The target is a biotin/lipoyl-binding protein from a Thermoanaerobaculia bacterium, and the sequence used here may be just one domain of it. The site is a surface of strands and loops where arginines lie among aromatic side chains and prolines. The binder is a 115-residue nanobody.

Target sequence: MELIARLGERIEKVSIERDGDLYRVRVGERLHEVDARSLGPFVRSLRVDGESHELSVFRHGERGWSVGWAGRTGEVEILDPLEHLAEEAHGAGATRGKSLVRAYMPGRVVSVSVAEGDAVEAGAPLVVLEAMKMQNEIQSERAGTVVRVHVAPGQAVEGGDPLVELE

Starting binder: QVQLVESGGGLVQAGGSLRLSCAASGFSLKYYDAYWYRQAPGKEREWVAAISDGGDRTEYADSVKGRFTISRDNAKNTVYLQMNSLKPEDTAVYYCYVFRYAEYWGQGTQVTVSA

Here is the predicted structure of the unmutated complex.
């Protein structure tokens, strides 16, 4: 099975084959052996080349996955190769001067790392959400200035709720 | 051919109850975690409830806790969503979703809650 994984601007071709109880996963040029187990609806235990990792995973939107591990979060889009080719043929959309960072999953705000007026870099922590008993850090995808903070510590949020607006 | 088929949707008055079913064919549900999602008009599909493959762990979105109950009957290859104390904001297309070795989505069933 072939897939395209998109992590921000990074694009990886992923090939997955099942061999008995193991998966052989090729990411770009690298080959990995993976044993995957469910520890619950939102938690997976992966052994990748003999190293164990516990992940939170949350499926959202058309093709999105929120992944938490090691106290961090990441967003991954999974596409089939034809969807990826079709999107490349249509080109990139125009960039606007501001962005709105939204919750990708339901949860509760644990902390807010920014205030209105703050300058942030790409990767800067913005908000920590607790979801499925795991804390996930939501980071800025780009540099900018914080225009508004829509949430406070302790606040419940749903997927798509505004968190932080950048300009 | 692998399929998930939802049923049990319909029109109900606020405060009422519905029970949704999700029947799998072409594969065994007992190996899959199961989930209910819903999509209201003009909104993104949102998660509602989840149940582990063995049925021993359940999770719910805050908006439905205490009102909805997910369950499964692996012998019948079926997942259920009991929806009580329904509100107009629960109006949506409800989707069955399963995930472990692969992911599968049902076609959805409409639930409409009138005031």
């Amino acid at each position: 099975m072939e897939l395209i994984a998109r992590l921000g601007e990074r694009i990886e071709k992923v090939s997955i084959e099942r061999d008995g109880d193991l998966y052989r996963v090729r990411v770009g040029e690298r080959l990995h052996e993976v044993d995957a187990r469910s520890l619950g609806p939102f938690v997976r235990s992966l052994r990748v080349d003999g190293e164990s990792h516990e992940l939170s995973v949350f499926r959202h939107g058309e093709r999105g996955w929120s992944v938490g591990w090691a106290g961090r979060t990441g967003e991954v889009e999974i596409l089939d190769p034809l969807e990826h080719l079709a999107e490349e043929a249509h080109g990139a959309g125009a960039t606007r001067g501001k962005s709105l960072v939204r919750a990708y999953m339901p949860g509760r705000v644990v902390s807010v790392s920014v205030a209105e007026g703050d300058a942030v870099e790409a990767g800067a922590p913005l908000v920590v959400l607790e979801a499925m008993k795991m804390q996930n850090e939501i980071q800025s995808e780009r540099a900018g200035t914080v225009v508004r903070v829509h949430v406070a510590p302790g606040q419940a949020v749903e997927g798509g709720d505004p968190l932080v607006e950048l300009e | 051919q692998v399929q998930l088929v939802e049923s049990g949707g319909g029109l109900v008055q606020a405060g009422g109850s519905l029970r949704l079913s999700c029947a799998a064919s072409g594969f065994s549900l007992k190996y899959y975690d199961a989930y209910w999602y819903r999509q209201a008009p003009g909104k993104e599909r949102e998660w509602v409830a989840a149940i582990s493959d063995g049925g021993d762990r359940t999770e719910y979105a805050d908006s439905v806790k205490g009102r909805f109950t997910i369950s499964r009957d692996n012998a019948k290859n079926t997942v259920y969503l009991q929806m009580n104390s329904l509100k107009p904001e629960d109006t949506a297309v409800y989707y069955c979703y399963v995930f472990r070795y692969a992911e599968y989505w049902g076609q959805g069933t409409q639930v409409t809650v009138s005031a």

All the structures and outcomes here are model predictions, and none has been tested experimentally. Residues are numbered sequentially along each chain, without an antibody numbering scheme.

At the start, the binder's CDR1 and CDR2 loops gather around target P41 and F42, while CDR3 reaches target R18, Y23, R44, R59 and W65. The binder's framework joins in, with Y37 against target R59 and W47 against target F42, F58 and P106. Each trial modifies the running best, which to begin with is this design.

Trial 1 makes two substitutions in CDR3, F to L at position 99 and Y to V at position 101. The predicted grip on the target loosens sharply. Binder F99 rests against target R44 and W65, and binder Y101 against target R18 and Y23, whereas the variant cannot be placed reliably. Flat rings suit both arginines and other aromatics, so the smaller aliphatic side chains may offer too little surface, though either substitution could be responsible.

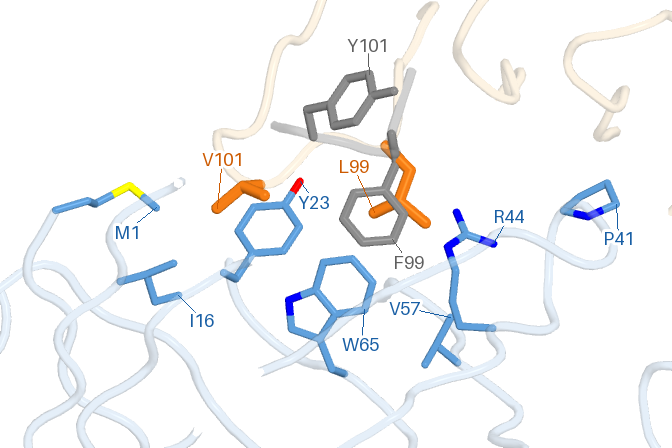
F to L at 99 and Y to V at 101 overlaid on the earlier pose near target Y23, R44 and W65, with old side chains gray, new ones orange and target residues blue. Here and below, any dashes link polar atoms that lie close in one sampled model; the description keeps to bonds found in a majority of the models.

Trial 2, S to T at position 28 in CDR1, likely leaves the binder neither tighter nor looser than the running best. Neither side chain keeps up a contact with the target, so the added methyl group has no obvious work to do. The starting design stays.

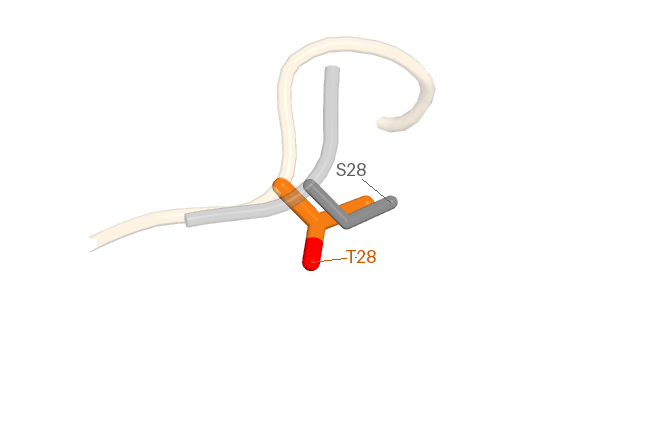
S to T at 28, with no target residue near enough to draw.

Trial 3 pairs R to K at position 57 in CDR2 with Y to F at position 97 in CDR3. With these, the design likely ranks above the running best as a binder. The lysine keeps the arginine's hydrogen bond to the backbone of target L39. The phenylalanine still lies against target R59 and now also meets target W65. That extra packing could explain the gain, but neither substitution is tried alone. Both carry forward.

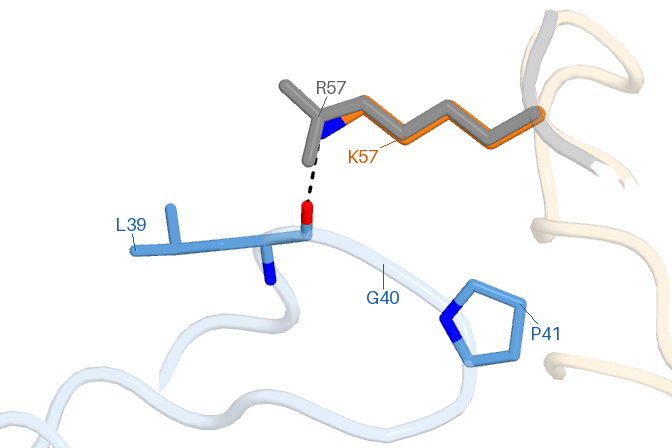
R to K at 57, beside target L39, G40 and P41.

Trial 4, F to Y at position 99 in CDR3, is predicted to help binding. The phenylalanine touches target R44 and W65 and hydrogen bonds to that arginine through its backbone. The tyrosine stays against the tryptophan and makes the hydrogen bond with its side chain. Elsewhere, binder Y35 gains a hydrogen bond to target R44, and binder Y101 picks up target M1 and I16. A ring with a polar tip seems well suited to a spot between a tryptophan and an arginine, and the substitution is kept.

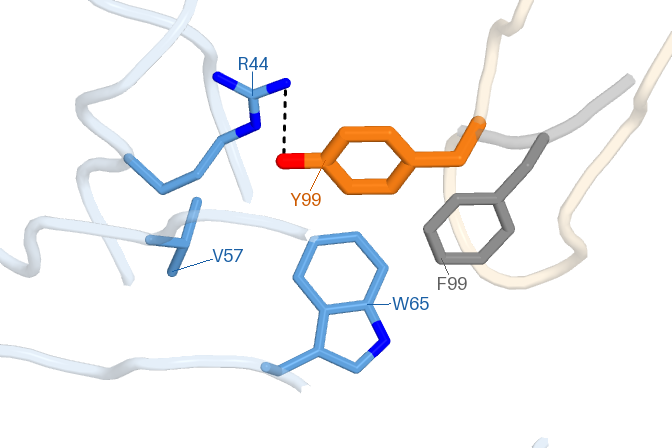
F to Y at 99, with target R44, V57 and W65.

Trial 5 combines S to D at position 52 with K to Y at position 57, both in CDR2. The computed effect on binding is about neutral. Position 52 touches target P41 with either side chain, while position 57 trades its hydrogen bond to the target L39 backbone for contact with the same proline. Binder D62 gains a backbone hydrogen bond to target E158 and binder Y99 leans on target R44, but binder Y35 loses target F42. These shifts may cancel, and the running best is unchanged.

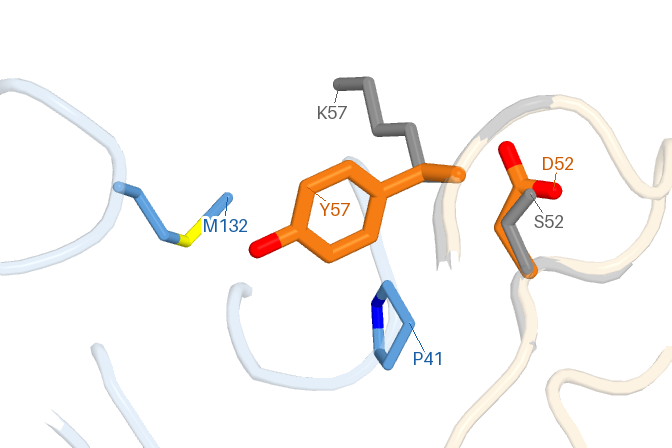
S to D at 52 and K to Y at 57 near target P41 and M132, with the old binder overlaid on the new pose.

Trial 6 brings D to S at position 53 in CDR2 and A to R at position 102 in CDR3. Predicted affinity weakens greatly, and no dependable binding pose emerges. Binder D53 has no lasting target contact, while binder A102 sits against target M1. A long, charged arginine may fit poorly beside that methionine, although the aspartate could also matter indirectly by shaping its loop.

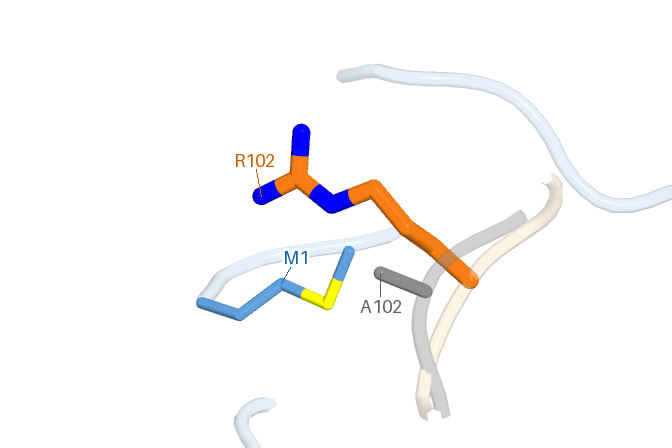
A to R at 102, overlaid on the earlier pose beside target M1.

Trial 7 introduces S to F at position 52 and Y to F at position 101. The modelled grip becomes far looser, leaving the variant's position uncertain. In the running best, the serine touches target P41 and the tyrosine lies across target M1, I16 and Y23. A bulky ring at 52 might crowd the proline, but the hydroxyl lost at 101 cannot be ruled out as a cause.

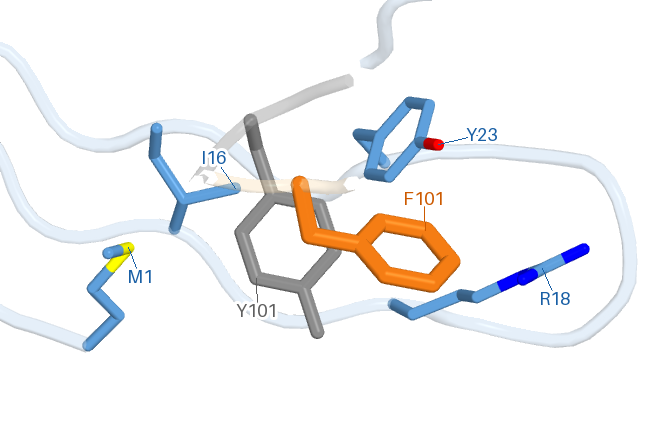
Y to F at 101, overlaid on the earlier pose with target M1, I16, R18 and Y23.

Trial 8, Y to W at position 35 in CDR1 plus A to M at position 102, likely makes a much looser binder. Binder Y35 hydrogen bonds to target R44 and the target P41 backbone, and nestles against target P41 and F42. Tryptophan holds none of these contacts, while the new methionine still reaches target M1. The binder shifts, separating its Y101 from target I16 and costing its E103 both packing against target R59 and a hydrogen bond to target W65. Either larger side chain may be pushing it out of place.

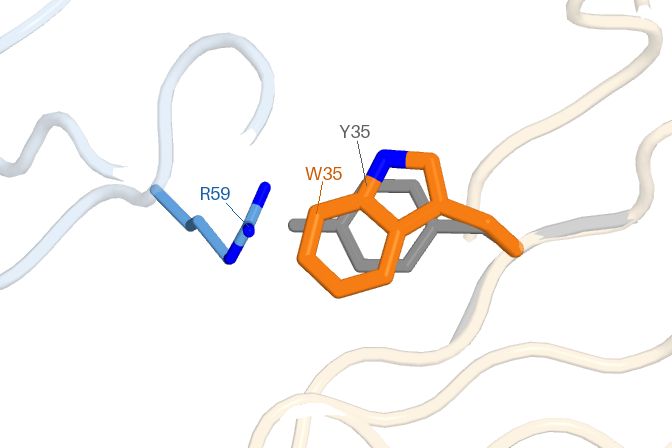
Y to W at 35 with target R59, the old binder overlaid on the new pose.

Trial 9 changes I to Y at position 51 in CDR2, and the result likely ranks below the running best as a binder. The isoleucine only grazes target P41, and the tyrosine finds no consistent partner on the target. Such marginal contacts do not explain the decline.

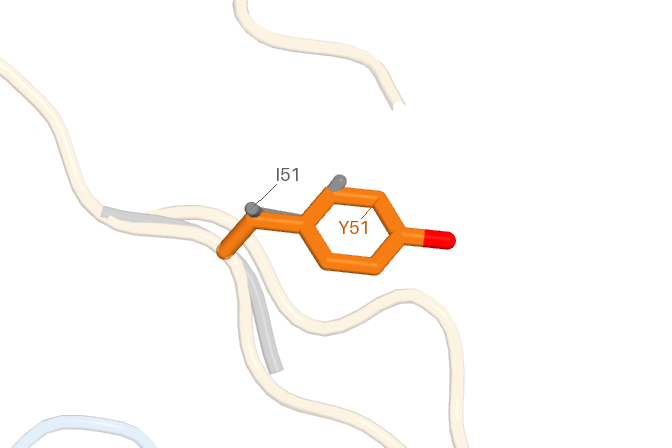
I to Y at 51, with the old binder overlaid on the new pose and no target residue near enough to draw.

Trial 10, Y to L at position 101, is predicted to hurt binding. Leucine reaches the same target residues as tyrosine: M1, I16 and Y23. Next door, binder A102 loses target M1, while binder D62 gains a backbone hydrogen bond to target E158. Having the same neighbours need not mean fitting them equally well, and tyrosine may cover this largely hydrophobic patch better than a branched side chain can.

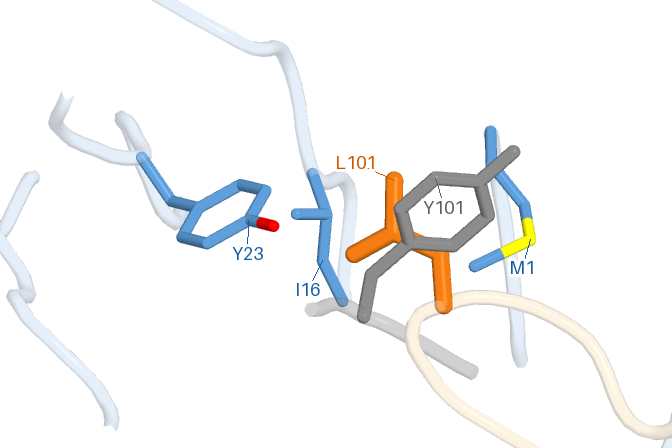
Y to L at 101, with target M1, I16 and Y23.

Trial 11 joins E to Q at position 59 in CDR2 with Y to Q at position 101. This is expected to be a far worse binder, and it has no trustworthy pose. Beforehand, binder E59 lies against target F42, and binder Y101 covers its hydrophobic patch. A flexible, polar glutamine seems a poor replacement for that ring, though the charge removed at 59 may contribute too.

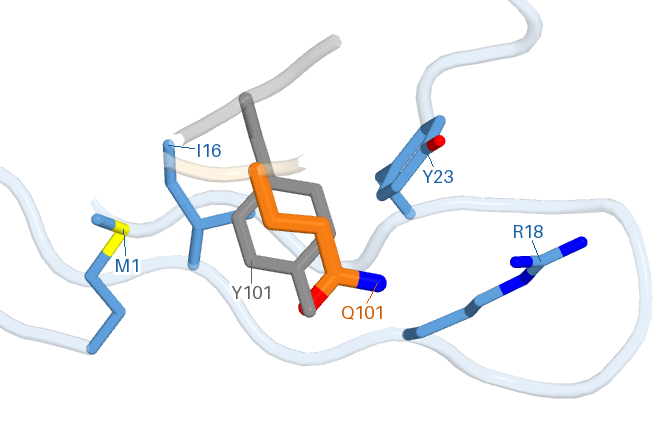
Y to Q at 101, overlaid on the earlier pose with target M1, I16, R18 and Y23.

Trial 12 makes three substitutions: Y to R at position 35, Y to W at position 99 and A to V at position 102. Computed affinity falls steeply, and the new contacts cannot be read with confidence. Both original tyrosines hydrogen bond to target R44, and the alanine touches target M1. Arginine at 35 would bring positive charge toward target R44, while the other two substitutions add bulk. Any of these could upset the fit.

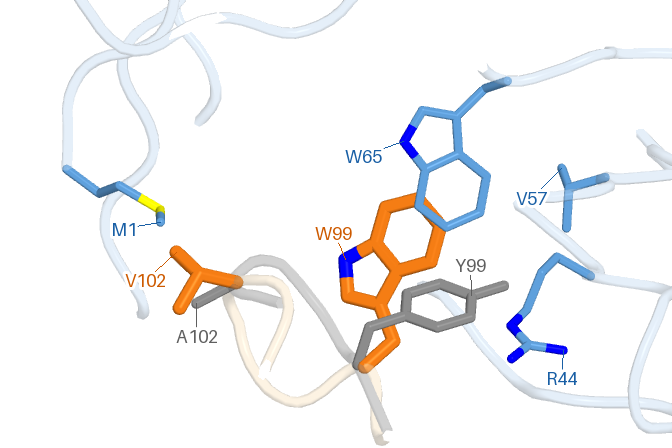
Y to W at 99 and A to V at 102, overlaid on the earlier pose with target M1, R44, V57 and W65.

Trial 13 changes D to S at position 33 in CDR1, Y to R at position 35 and R to K at position 100 in CDR3. The predicted grip loosens drastically, with no reliable pose. Binder D33 forms a salt bridge with target R44, hydrogen bonds to target S38 and touches target P41. Removing that acid while replacing binder Y35 with arginine plausibly turns attraction into repulsion. At 100, lysine retains the positive charge that already lies close to target R18.

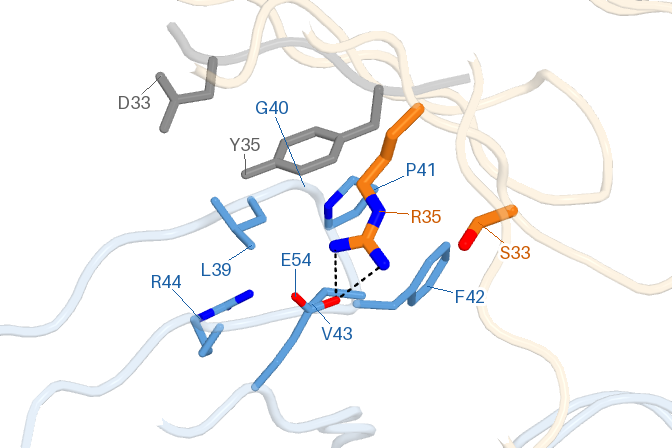
D to S at 33 and Y to R at 35, with target residues including P41, F42 and R44.

Trial 14, S to L at position 52 together with F to E at position 97, likely makes the binder far looser than the running best. Its placement on the target is unresolved. Leucine asks for more room than serine beside target P41, and glutamate removes the ring that lies against target R59 and W65. An acid near an arginine can look attractive on paper, but it may not replace aromatic packing. The two effects cannot be separated here.

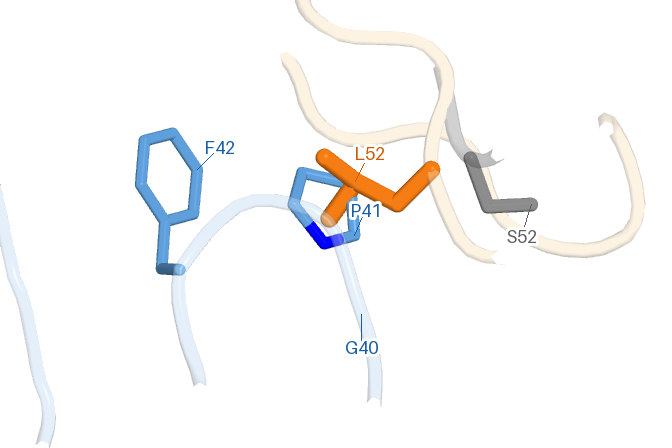
S to L at 52, overlaid on the earlier pose with target G40, P41 and F42.

Trial 15 combines K to Y at position 57, F to Y at position 97 and R to D at position 100. With these, the design likely ranks above the running best as a binder. At 100, a like charge near target R18 gives way to a salt bridge with it. Position 57 gives up its hydrogen bond to target L39 and settles against target P41 and M132, while position 97 keeps target R59 but loses target W65.

Elsewhere, binder D62 engages target E158 and binder Y99 adds packing against target R44, while binder Y35 loses target F42 and binder E103 loses its hydrogen bond to target W65. The charge reversal is an appealing explanation, since tyrosine at 57 also appears in the neutral trial 5, but no variant isolates it. All three substitutions carry forward.

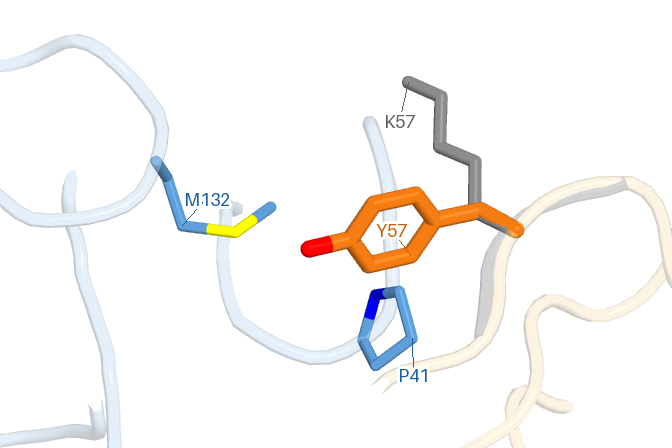
K to Y at 57 near target P41 and M132, with the old binder overlaid on the new pose.

Trial 16 brings A to P at position 50 in CDR2, Y to R at position 97 and D to W at position 100. The combination is predicted to hurt binding badly and yields no convincing pose. Proline could distort the backbone where alanine meets target P41 and F42. Arginine would replace a ring with a like charge beside target R59, and tryptophan cannot keep the salt bridge to target R18. Each is a plausible cause.

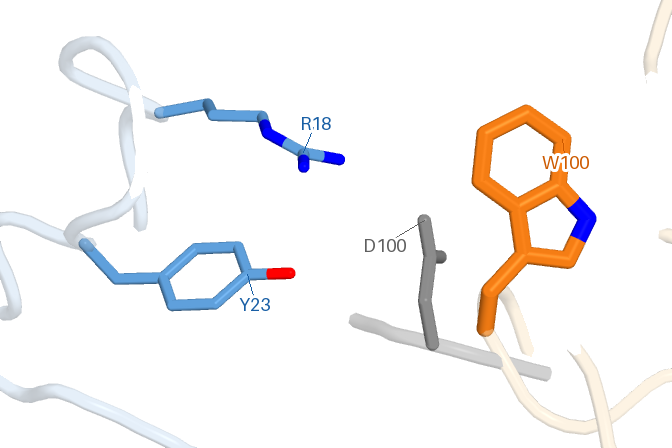
D to W at 100, overlaid on the earlier pose with target R18 and Y23.

Trial 17, D to N at position 33, is expected to give a far worse binder, one that cannot be positioned with any certainty. Asparagine is about the size of aspartate and could in principle still hydrogen bond to target S38 and touch target P41. What it cannot supply is a salt bridge to target R44. Because this substitution comes alone, it strongly suggests that the negative charge matters.

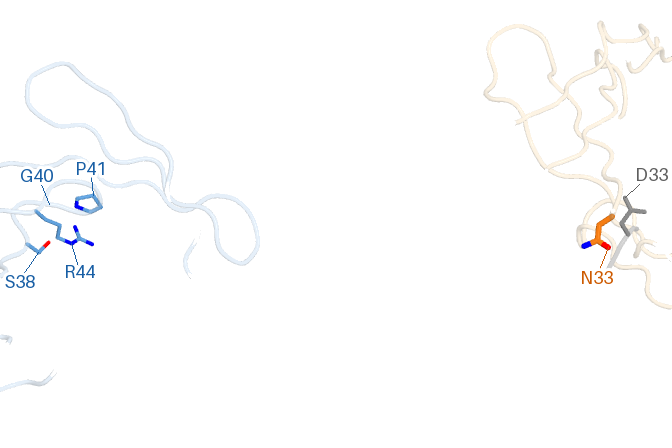
D to N at 33, with target S38, G40, P41 and R44.

Trial 18 changes Y to D at position 35. Predicted affinity weakens severely, again without a dependable pose. The tyrosine rests on target P41 and hydrogen bonds to its backbone, and aspartate probably lacks the reach and surface to do the same. Having target R44 nearby does not appear to make an acid welcome here.

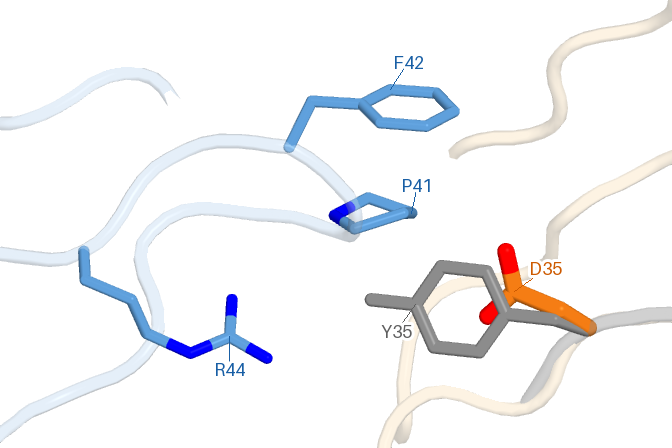
Y to D at 35, overlaid on the earlier pose with target P41, F42 and R44.

The overall best is the design from trial 15, predicted to be a far better binder than the start and with a confidently modelled interface. Its net substitutions are R to Y at position 57, F to Y at position 99 and R to D at position 100, with position 97 back at its original tyrosine.

Final binder: QVQLVESGGGLVQAGGSLRLSCAASGFSLKYYDAYWYRQAPGKEREWVAAISDGGDYTEYADSVKGRFTISRDNAKNTVYLQMNSLKPEDTAVYYCYVYDYAEYWGQGTQVTVSA

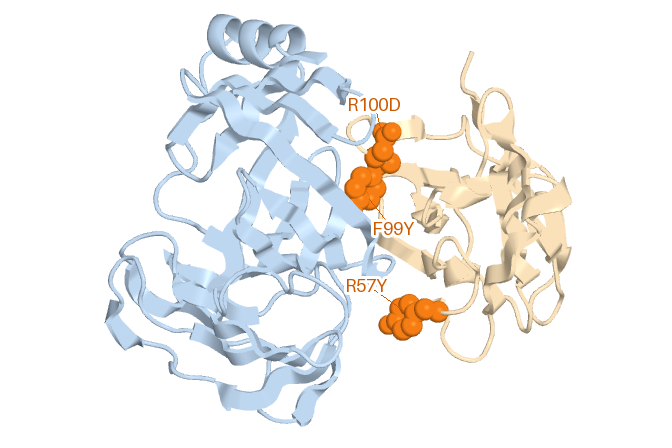
The whole final complex, with the target pale blue, the binder pale orange and side chains that differ from the start shown as orange spheres.

Against this target, the predictions favor well-placed tyrosines supported by acids that face the target's arginines. Single substitutions make the clearest case for four binder residues: aspartate at 33 to pair with target R44, tyrosine at 35 against target P41, tyrosine at 99 between target R44 and W65, and tyrosine at 101 across target M1, I16 and Y23.

With less certainty, because the substitutions come in groups, they favor aspartate at 100 opposite target R18, an aromatic ring at 97 against target R59, and small side chains at 50, 52 and 102. Position 57 accommodates arginine, lysine or tyrosine. Binder Y37, W47 and E103 also line the interface, but they are never varied.

The predictions argue against neutralizing binder D33, replacing the tyrosines at 35 and 101, or putting tyrosine at 51. They also suggest avoiding extra bulk at 52 and 102, and any new positive charge facing the target's arginines.